The target was a Pseudomonadota ADP-ribosyl-(dinitrogen reductase) hydrolase.

Target sequence: MRMFLSPATRQKLARTDHNVTEQEIIQCFANRDRVFLTDTRPEHQTPVPTQWFVSETDYGRKLKVVFICDPASKIVDIKSAYPAAPEVERIYTKYASLLT

Starting nanobody, numbered sequentially along the chain: EVQLVESGGRLVRTGGSLRLSCAASGYTDSIYVDGWFRQAPGKEREVVAAIDNKGGSTWYADSVKGRFTISRDNAKNTVYLQMNSLKPEDTAVYYCARSYLDSPGDLGDYDYDYWGQGTQVTVSS

Structure prediction before any mutation:
């Protein structure tokens, strides 16, 4: 996986209410057991689809991760990551099929 | 599941005032922030104001400071944006949004979990 964090994203992840490291994001991708969800709301569409998921770090911290992946380059551009609220985790679990 | 519905957008003249409402429905006991965003034609969506779920902490973009006031009425599950001294550059679709983060600030689109459908505000010369 080729992951990119812009300077703006790095600064945002350092906020106390995010407090997410690049390593924690890598762990979330590695520990993922369900598909990515795509933001399909018409008012929130982007030219390259925004995707998100909820997963755990190696020590059990649950994070929502938001990214855009260019299908040509396969670069994963991280847009945000922060602690997943129970309501957000429930929505993800409801709609995201398990990987099998 | 939280649903957010904006209302109150309309045509007003320069110098006028307008209050937008964002009604929230659905249960939550989490800490959260509600924000107002706007998107003018051909521009990126930008946050203009944010407020925490207790109503004690607020944040405003520099372009609206002193003219706009965000507030909430938790008995009605409603967030308001009072817009005074309106200018043509305030013309935009206004969206309310909710984030399950704990502090207002200039958080972007990707930090908000739920969005309303938007309400049009047009400020004429």
């Amino acid at each position: 996986m080729r992951m990119f964090l812009s300077p703006a994203t790095r600064q945002k992840l350092a906020r106390t209410d995010h407090n997410v490291t690049e390593q924690e994001i890598i762990q979330c991708f590695a520990n993922r057991d369900r598909v990515f969800l795509t933001d399909t709301r018409p008012e929130h569409q982007t030219p390259v689809p925004t995707q998100w998921f909820v997963s755990e770090t190696d020590y059990g911290r649950k994070l929502k991760v938001v990214f855009i992946c260019d299908p040509a380059s396969k670069i994963v551009d991280i847009k945000s990551a922060y602690p997943a609220a129970p309501e957000v985790e429930r929505i993800y679990t409801k709609y995201a099929s398990l990987l099998t | 599941e939280v649903q957010l519905v904006e209302s109150g957008g309309r045509l007003v003249r320069t110098g006028g005032s307008l209050r937008l409402s964002c009604a929230a429905s659905g249960y939550t006991d989490s800490i959260y922030v509600d924000g107002w965003f706007r998107q003018a034609p051909g521009k990126e969506r930008e946050v203009v104001a944010a407020i925490d779920n207790k109503g004690g902490s607020t944040w405003y973009a520099d372009s609206v400071k002193g003219r706009f006031t965000i507030s909430r009425d938790n008995a009605k599950n409603t967030v308001y944006l009072q817009m005074n001294s309106l200018k043509p550059e305030d013309t935009a679709v206004y969206y309310c949004a909710r984030s399950y983060l704990d502090s207002p600030g200039d958080l972007g689109d990707y930090d908000y979990d739920y969005w309303g459908q938007g309400t049009q505000v047009t400020v004429s010369s």

All structures and binding outcomes described here were predicted by computation, and none was measured.

The first variant changed aspartate 109 to histidine in the binder's third complementarity-determining region (CDR3), where Asp109 only grazed the target's His44. The mutation was predicted to be neutral, and the starting design remained the reference, the best design so far. His109 made no steady contact with the target, suggesting that one marginal side chain had replaced another.

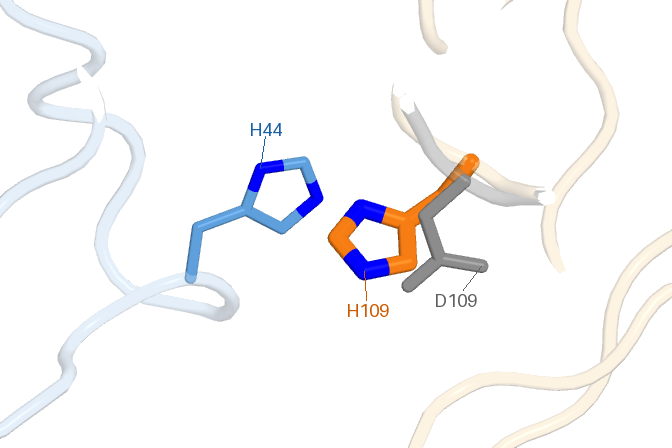
Aspartate 109 to histidine beside His44, with the old side chain in gray, the new one in orange and the target residue in blue. Dashes in these pictures mark polar contacts in a single prediction; the text follows the consensus of the predictions, so the two can differ.

Serine 103 to leucine altered a CDR3 residue that lightly touched the target's loop residues Arg15 and Asp17. This variant was predicted to bind more weakly and was set aside. It could not be placed reliably on the target, so the cause is uncertain, although a bulky hydrophobic group may fit poorly beside these charged residues.

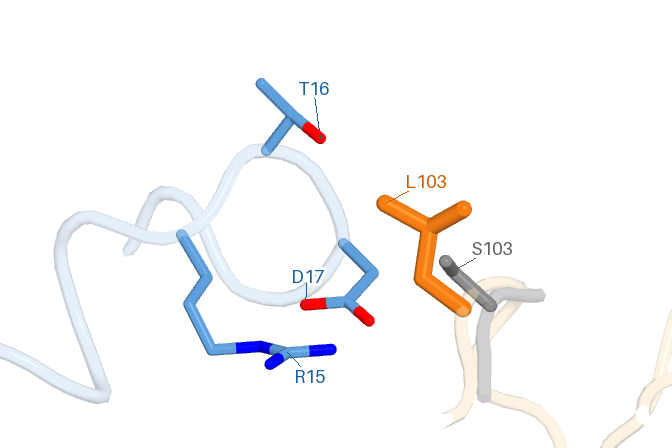
Serine 103 to leucine, with target residues Arg15, Thr16 and Asp17.

The same light contacts were probed by mutating serine 103 to alanine. The variant matched the reference in silico, and serine was retained. Ala103 still brushed the target's Asp17, which suggests that small size mattered more here than the hydroxyl group.

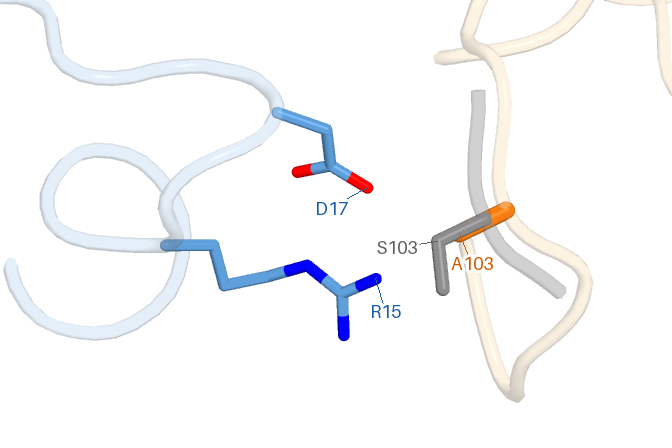
Serine 103 to alanine near the target's Arg15 and Asp17.

Aspartate 109 to glutamate lengthened the acidic side chain that had scarcely reached the target's His44. The mutation was predicted to be beneficial, and this variant became the reference. Glu109 formed a hydrogen bond to His44, probably because the extra methylene group brought its carboxylate within range. A close approach of like charges, between the binder's Asp29 and the target's Glu87, also disappeared.

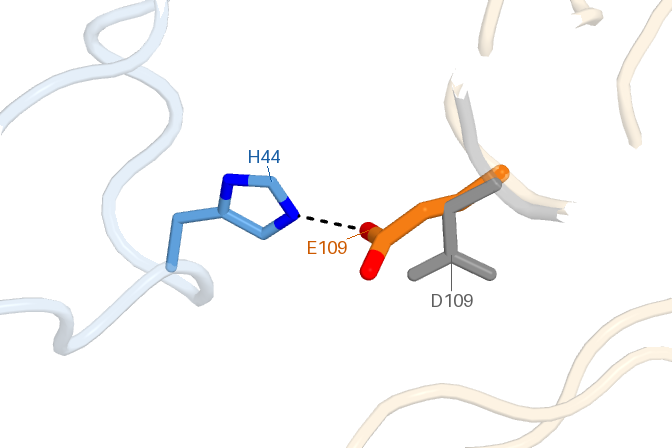
Aspartate 109 to glutamate beside the target's His44.

In the next variant, aspartate 113 was mutated to valine. This CDR3 aspartate formed a salt bridge with the target's Lys64, hydrogen-bonded to Tyr82 and lay against Tyr82 and Val88. Predicted binding was far weaker, and the mutation was discarded. No dependable binding mode emerged. Valine can neither pair with a charge nor accept a side-chain hydrogen bond, so the loss of these polar links to the target's strands is the likely cause.

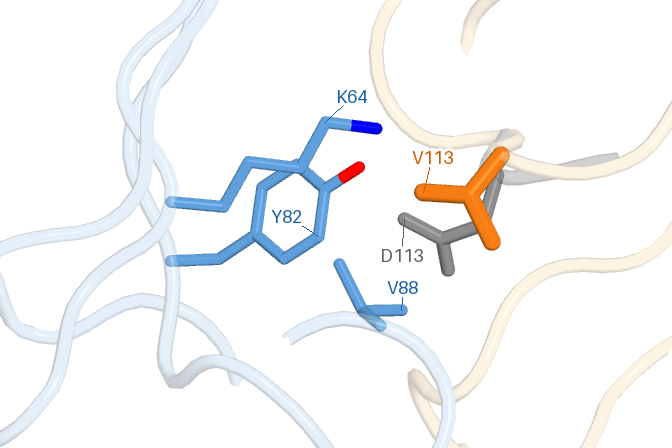
Aspartate 113 to valine, superposed on the reference pose, with target residues Lys64, Tyr82 and Val88.

In CDR1, threonine 28 to histidine replaced a residue hydrogen-bonded to Glu87, on a helix of the target. The predicted effect was neutral, leaving the reference unchanged. His28 had no persistent target contact. The threonine's bond therefore seemed dispensable, perhaps because the binder's Ser30 also engaged Glu87.

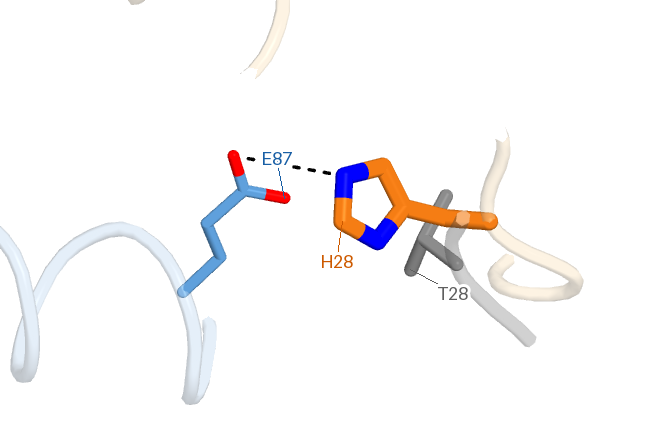
Threonine 28 to histidine near the target's Glu87.

Aspartate 102 to phenylalanine removed a CDR3 carboxylate that sat close to the like charge of the target's Asp17. The variant underperformed severely in silico and was not kept. Its placement on the target was uncertain, and the original contacts do not explain the result, since relieving repulsion would ordinarily help. Asp102 may support the shape of the loop, or the ring may have been too large.

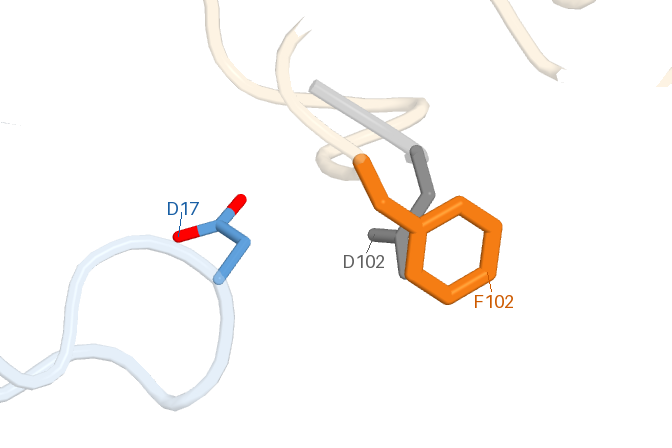
Aspartate 102 to phenylalanine, overlaid on the reference pose, with the target's Asp17.

Tyrosine 100 to phenylalanine took the hydroxyl from a CDR3 ring resting on the target's Ala85, Glu87 and Val88. The variant was predicted to bind about as tightly as the reference, which was retained. Phe100 stayed against Ala85 and Glu87, though not Val88, implying that the hydroxyl added little.

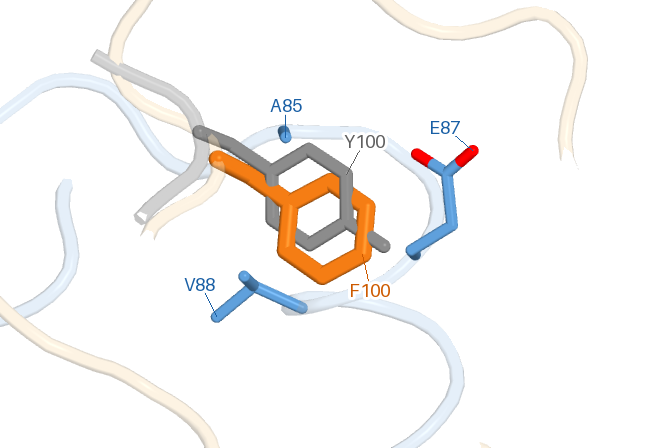
Tyrosine 100 to phenylalanine, with target residues Ala85, Glu87 and Val88.

Further along CDR3, tyrosine 112 was mutated to glutamate. The tyrosine made only glancing contact with the target's Lys64 and Tyr82. The mutation was predicted to be strongly deleterious and was rejected. No reliable complex was obtained, and such slight contacts hardly account for so large an effect. One possibility is that the ring braced the loop, positioning the binder's neighbouring Asp111 and Asp113.

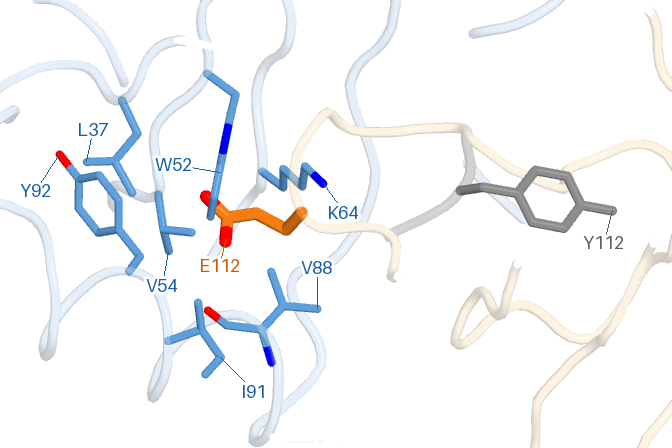
Tyrosine 112 to glutamate, superposed on the reference pose, with target residues including Trp52, Lys64 and Val88.

Glycine 105 to aspartate added a side chain at a CDR3 position that had no steady contact with the target. This variant outperformed the reference in silico and replaced it, carrying Glu109 forward as well. Asp105 made a backbone hydrogen bond with the target's Arg15. Being less flexible than glycine, aspartate may have steadied the loop in a suitable conformation, and its negative charge may also have complemented the arginine.

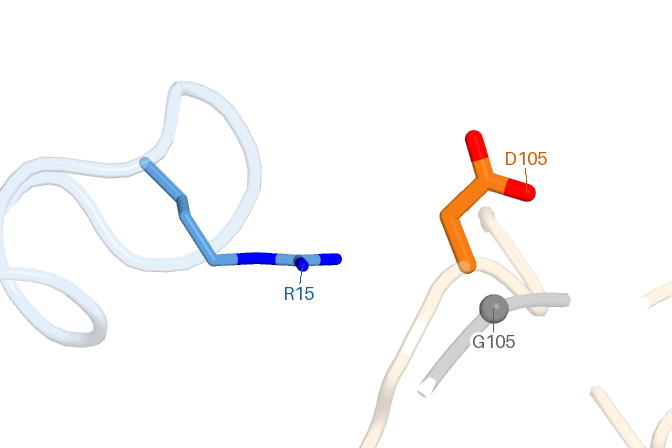
Glycine 105 to aspartate beside the target's Arg15.

At the adjacent position, aspartate 106 to tyrosine replaced a residue that just reached the target's Arg15. The variant was predicted to bind much more weakly and was dropped. The nanobody adopted a different pose, in which Tyr106 lay against the target's Trp52 and Ile91 and made a backbone hydrogen bond with Lys64. These contacts belonged to a poorer arrangement overall, and the aspartate may have helped maintain the original one through its charge or its effect on loop shape.

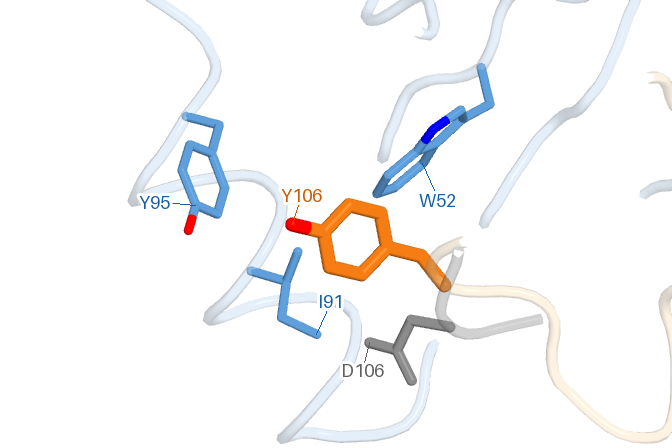
Aspartate 106 to tyrosine, with the earlier binder overlaid on the new pose near target residues Trp52, Ile91 and Tyr95.

Tyrosine 110 to valine shortened a CDR3 side chain that packed against the target's Thr50 and its strand residues Val66 and Lys79. A large loss in binding was predicted, so the reference stood. Val110 kept Val66 and Lys79 but no longer reached Thr50. Elsewhere, the binder's Gln39 gained a hydrogen bond to the backbone of the target's Glu43, while Tyr100 and Leu101 gained packing on the target's Val88 and His18, respectively. These additions apparently could not replace the broad surface of the ring.

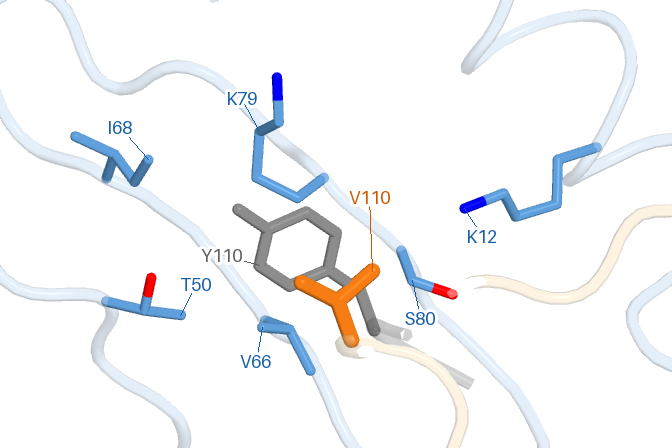
Tyrosine 110 to valine among target residues including Thr50, Val66 and Lys79.

Serine 103 to phenylalanine put an aromatic ring where the serine skimmed the target's Arg15 and Asp17. The variant fell far short of the reference in silico and was not pursued. Phe103 found no stable partner, and the backbone hydrogen bond between the binder's Asp105 and the target's Arg15 was lost. Together with the leucine and alanine variants, this suggests that bulk at position 103 disturbs the surrounding loop.

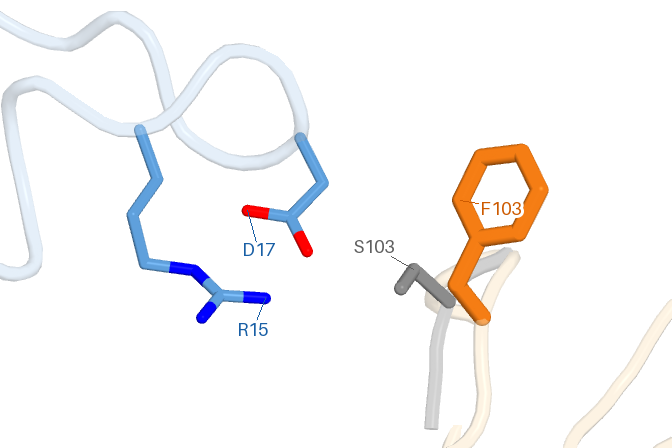
Serine 103 to phenylalanine near the target's Arg15 and Asp17.

Tyrosine 110 to serine kept a hydroxyl but removed the ring that covered the target's Thr50, Val66 and Lys79. The predicted effect was severely deleterious, and tyrosine stayed. The variant had no well-defined position on the target, consistent with a short polar side chain being unable to supply the lost packing.

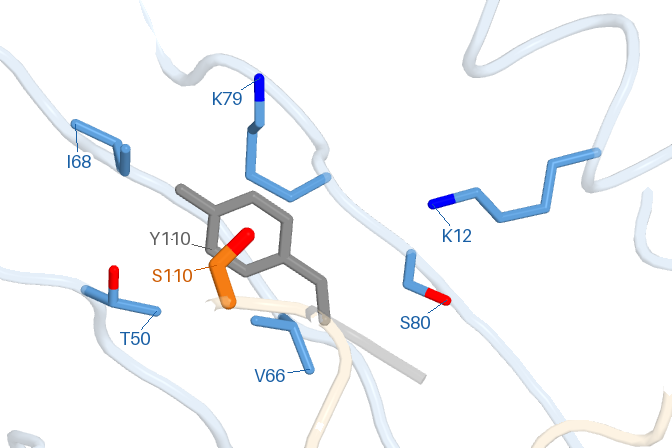
Tyrosine 110 to serine, with Thr50, Val66, Lys79 and nearby target residues.

Tyrosine 110 to arginine exchanged the ring on that same patch for a long, positively charged side chain. Much weaker binding was predicted, and the reference was kept. No trustworthy pose was found. Arginine may have been repelled by the target's Lys12 and Lys79, and the three substitutions together pointed to a need for a large, uncharged, probably aromatic residue.

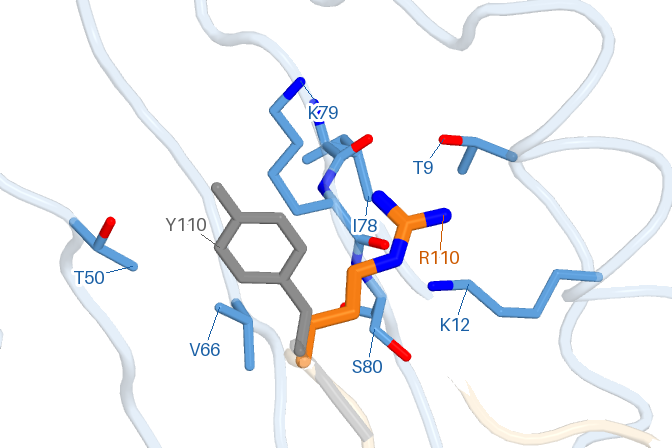
Tyrosine 110 to arginine, superposed on the reference pose, with target residues including Lys12, Thr50, Val66 and Lys79.

Tyrosine 100 to histidine introduced a smaller, more polar ring where the tyrosine, in the current reference, touched the target's Ala85 and Glu87. This mutation was predicted to be neutral and was not adopted. His100 contacted only Ala85. The binder's Leu101 gained packing against the target's His18, while its Glu1 lost contact with the target's Ile91. As with phenylalanine, the exact character of the ring seemed to matter little.

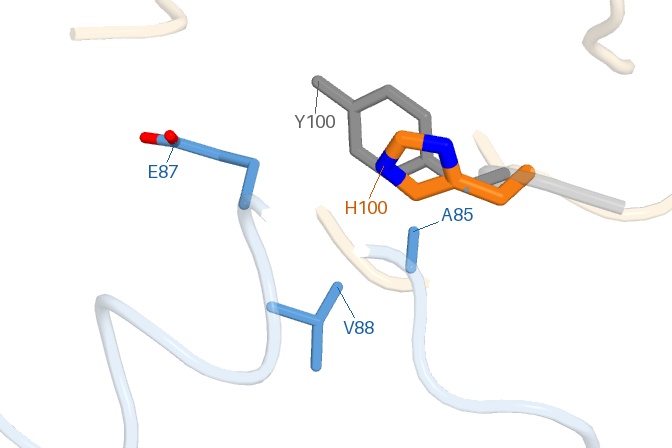
Tyrosine 100 to histidine, with target residues Ala85, Glu87 and Val88.

Tyrosine 112 to aspartate placed a short acid where the ring had grazed the target's Lys64 and Tyr82. In silico, the variant underperformed by a wide margin, and it was discarded. Like the glutamate variant, it gave no reliable binding mode. The contacts again offer little explanation, but losing a structural ring, or crowding another negative charge between the binder's Asp111 and Asp113, could account for both results.

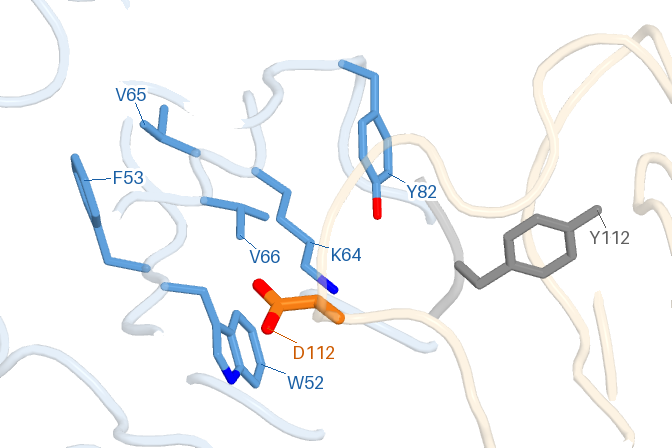
Tyrosine 112 to aspartate, overlaid on the reference pose, with target residues including Trp52, Lys64 and Tyr82.

Tyrosine 114 to methionine changed a CDR3 residue in faint contact with the target's Arg41, Glu87, Val88 and Ile91. The variant was predicted to bind more tightly and became the reference. Met114 had no steady target contact, so direct interactions do not explain the gain. A slimmer, more flexible side chain may have let neighbouring residues settle more comfortably.

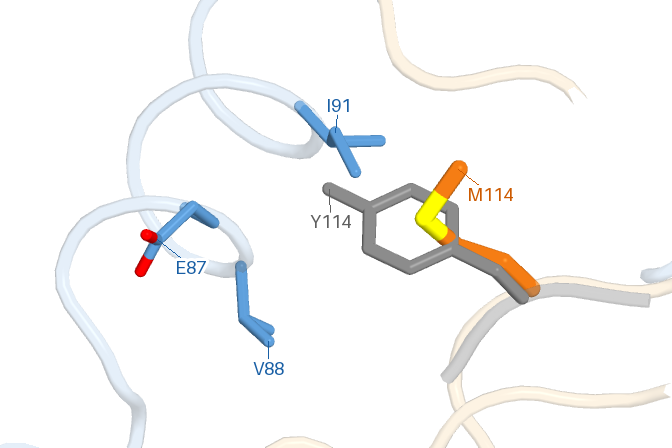
Tyrosine 114 to methionine near the target's Glu87, Val88 and Ile91.

The best design overall thus combined aspartate 109 to glutamate, glycine 105 to aspartate and tyrosine 114 to methionine. It was predicted to bind far more tightly than the starting nanobody, and its interface was modelled with confidence.

Final sequence: EVQLVESGGRLVRTGGSLRLSCAASGYTDSIYVDGWFRQAPGKEREVVAAIDNKGGSTWYADSVKGRFTISRDNAKNTVYLQMNSLKPEDTAVYYCARSYLDSPDDLGEYDYDMWGQGTQVTVSS

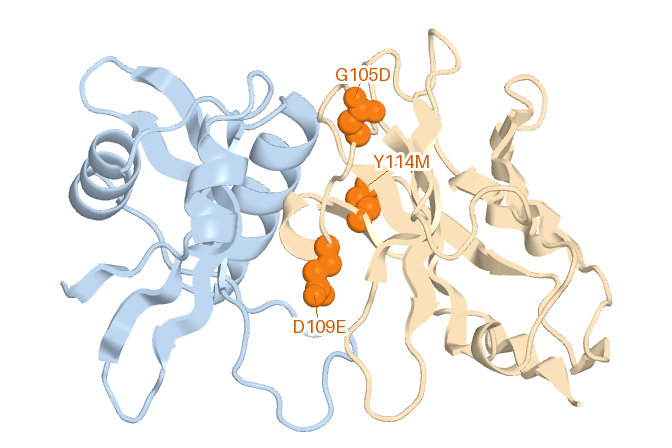
The final complex, with the target in pale blue, the binder in pale orange and the side chains that differ from the start as orange spheres.

Taken together, the predictions favor a binder that engages this target mainly through CDR3, using acidic side chains and aromatic packing. Position 113 is best served by an aspartate that engages the target's Lys64 and Tyr82, and position 110 by a tyrosine spanning Thr50, Val66 and Lys79. The binder's Asp111 also appeared central, forming a salt bridge with the target's Lys12 and hydrogen bonds with His18 and Ser80, while Leu101 rested on the target's Asp17 and Tyr82, although neither binder residue was mutated. Aspartate is preferred at 105, methionine at 114 and glutamate at 109, though the glutamate's hydrogen bond to the target's His44 was not evident in the final complex. Position 100 tolerated other rings, and position 28 tolerated histidine.

The predictions disfavor bulky residues at binder position 103, small or positively charged ones at 110, valine at 113, aromatic replacements for Asp102 or Asp106, and acids in place of Tyr112. Several of these positions had little direct contact with the target, so the favored binder probably preserves the residues that shape CDR3 as well as those that form the interface.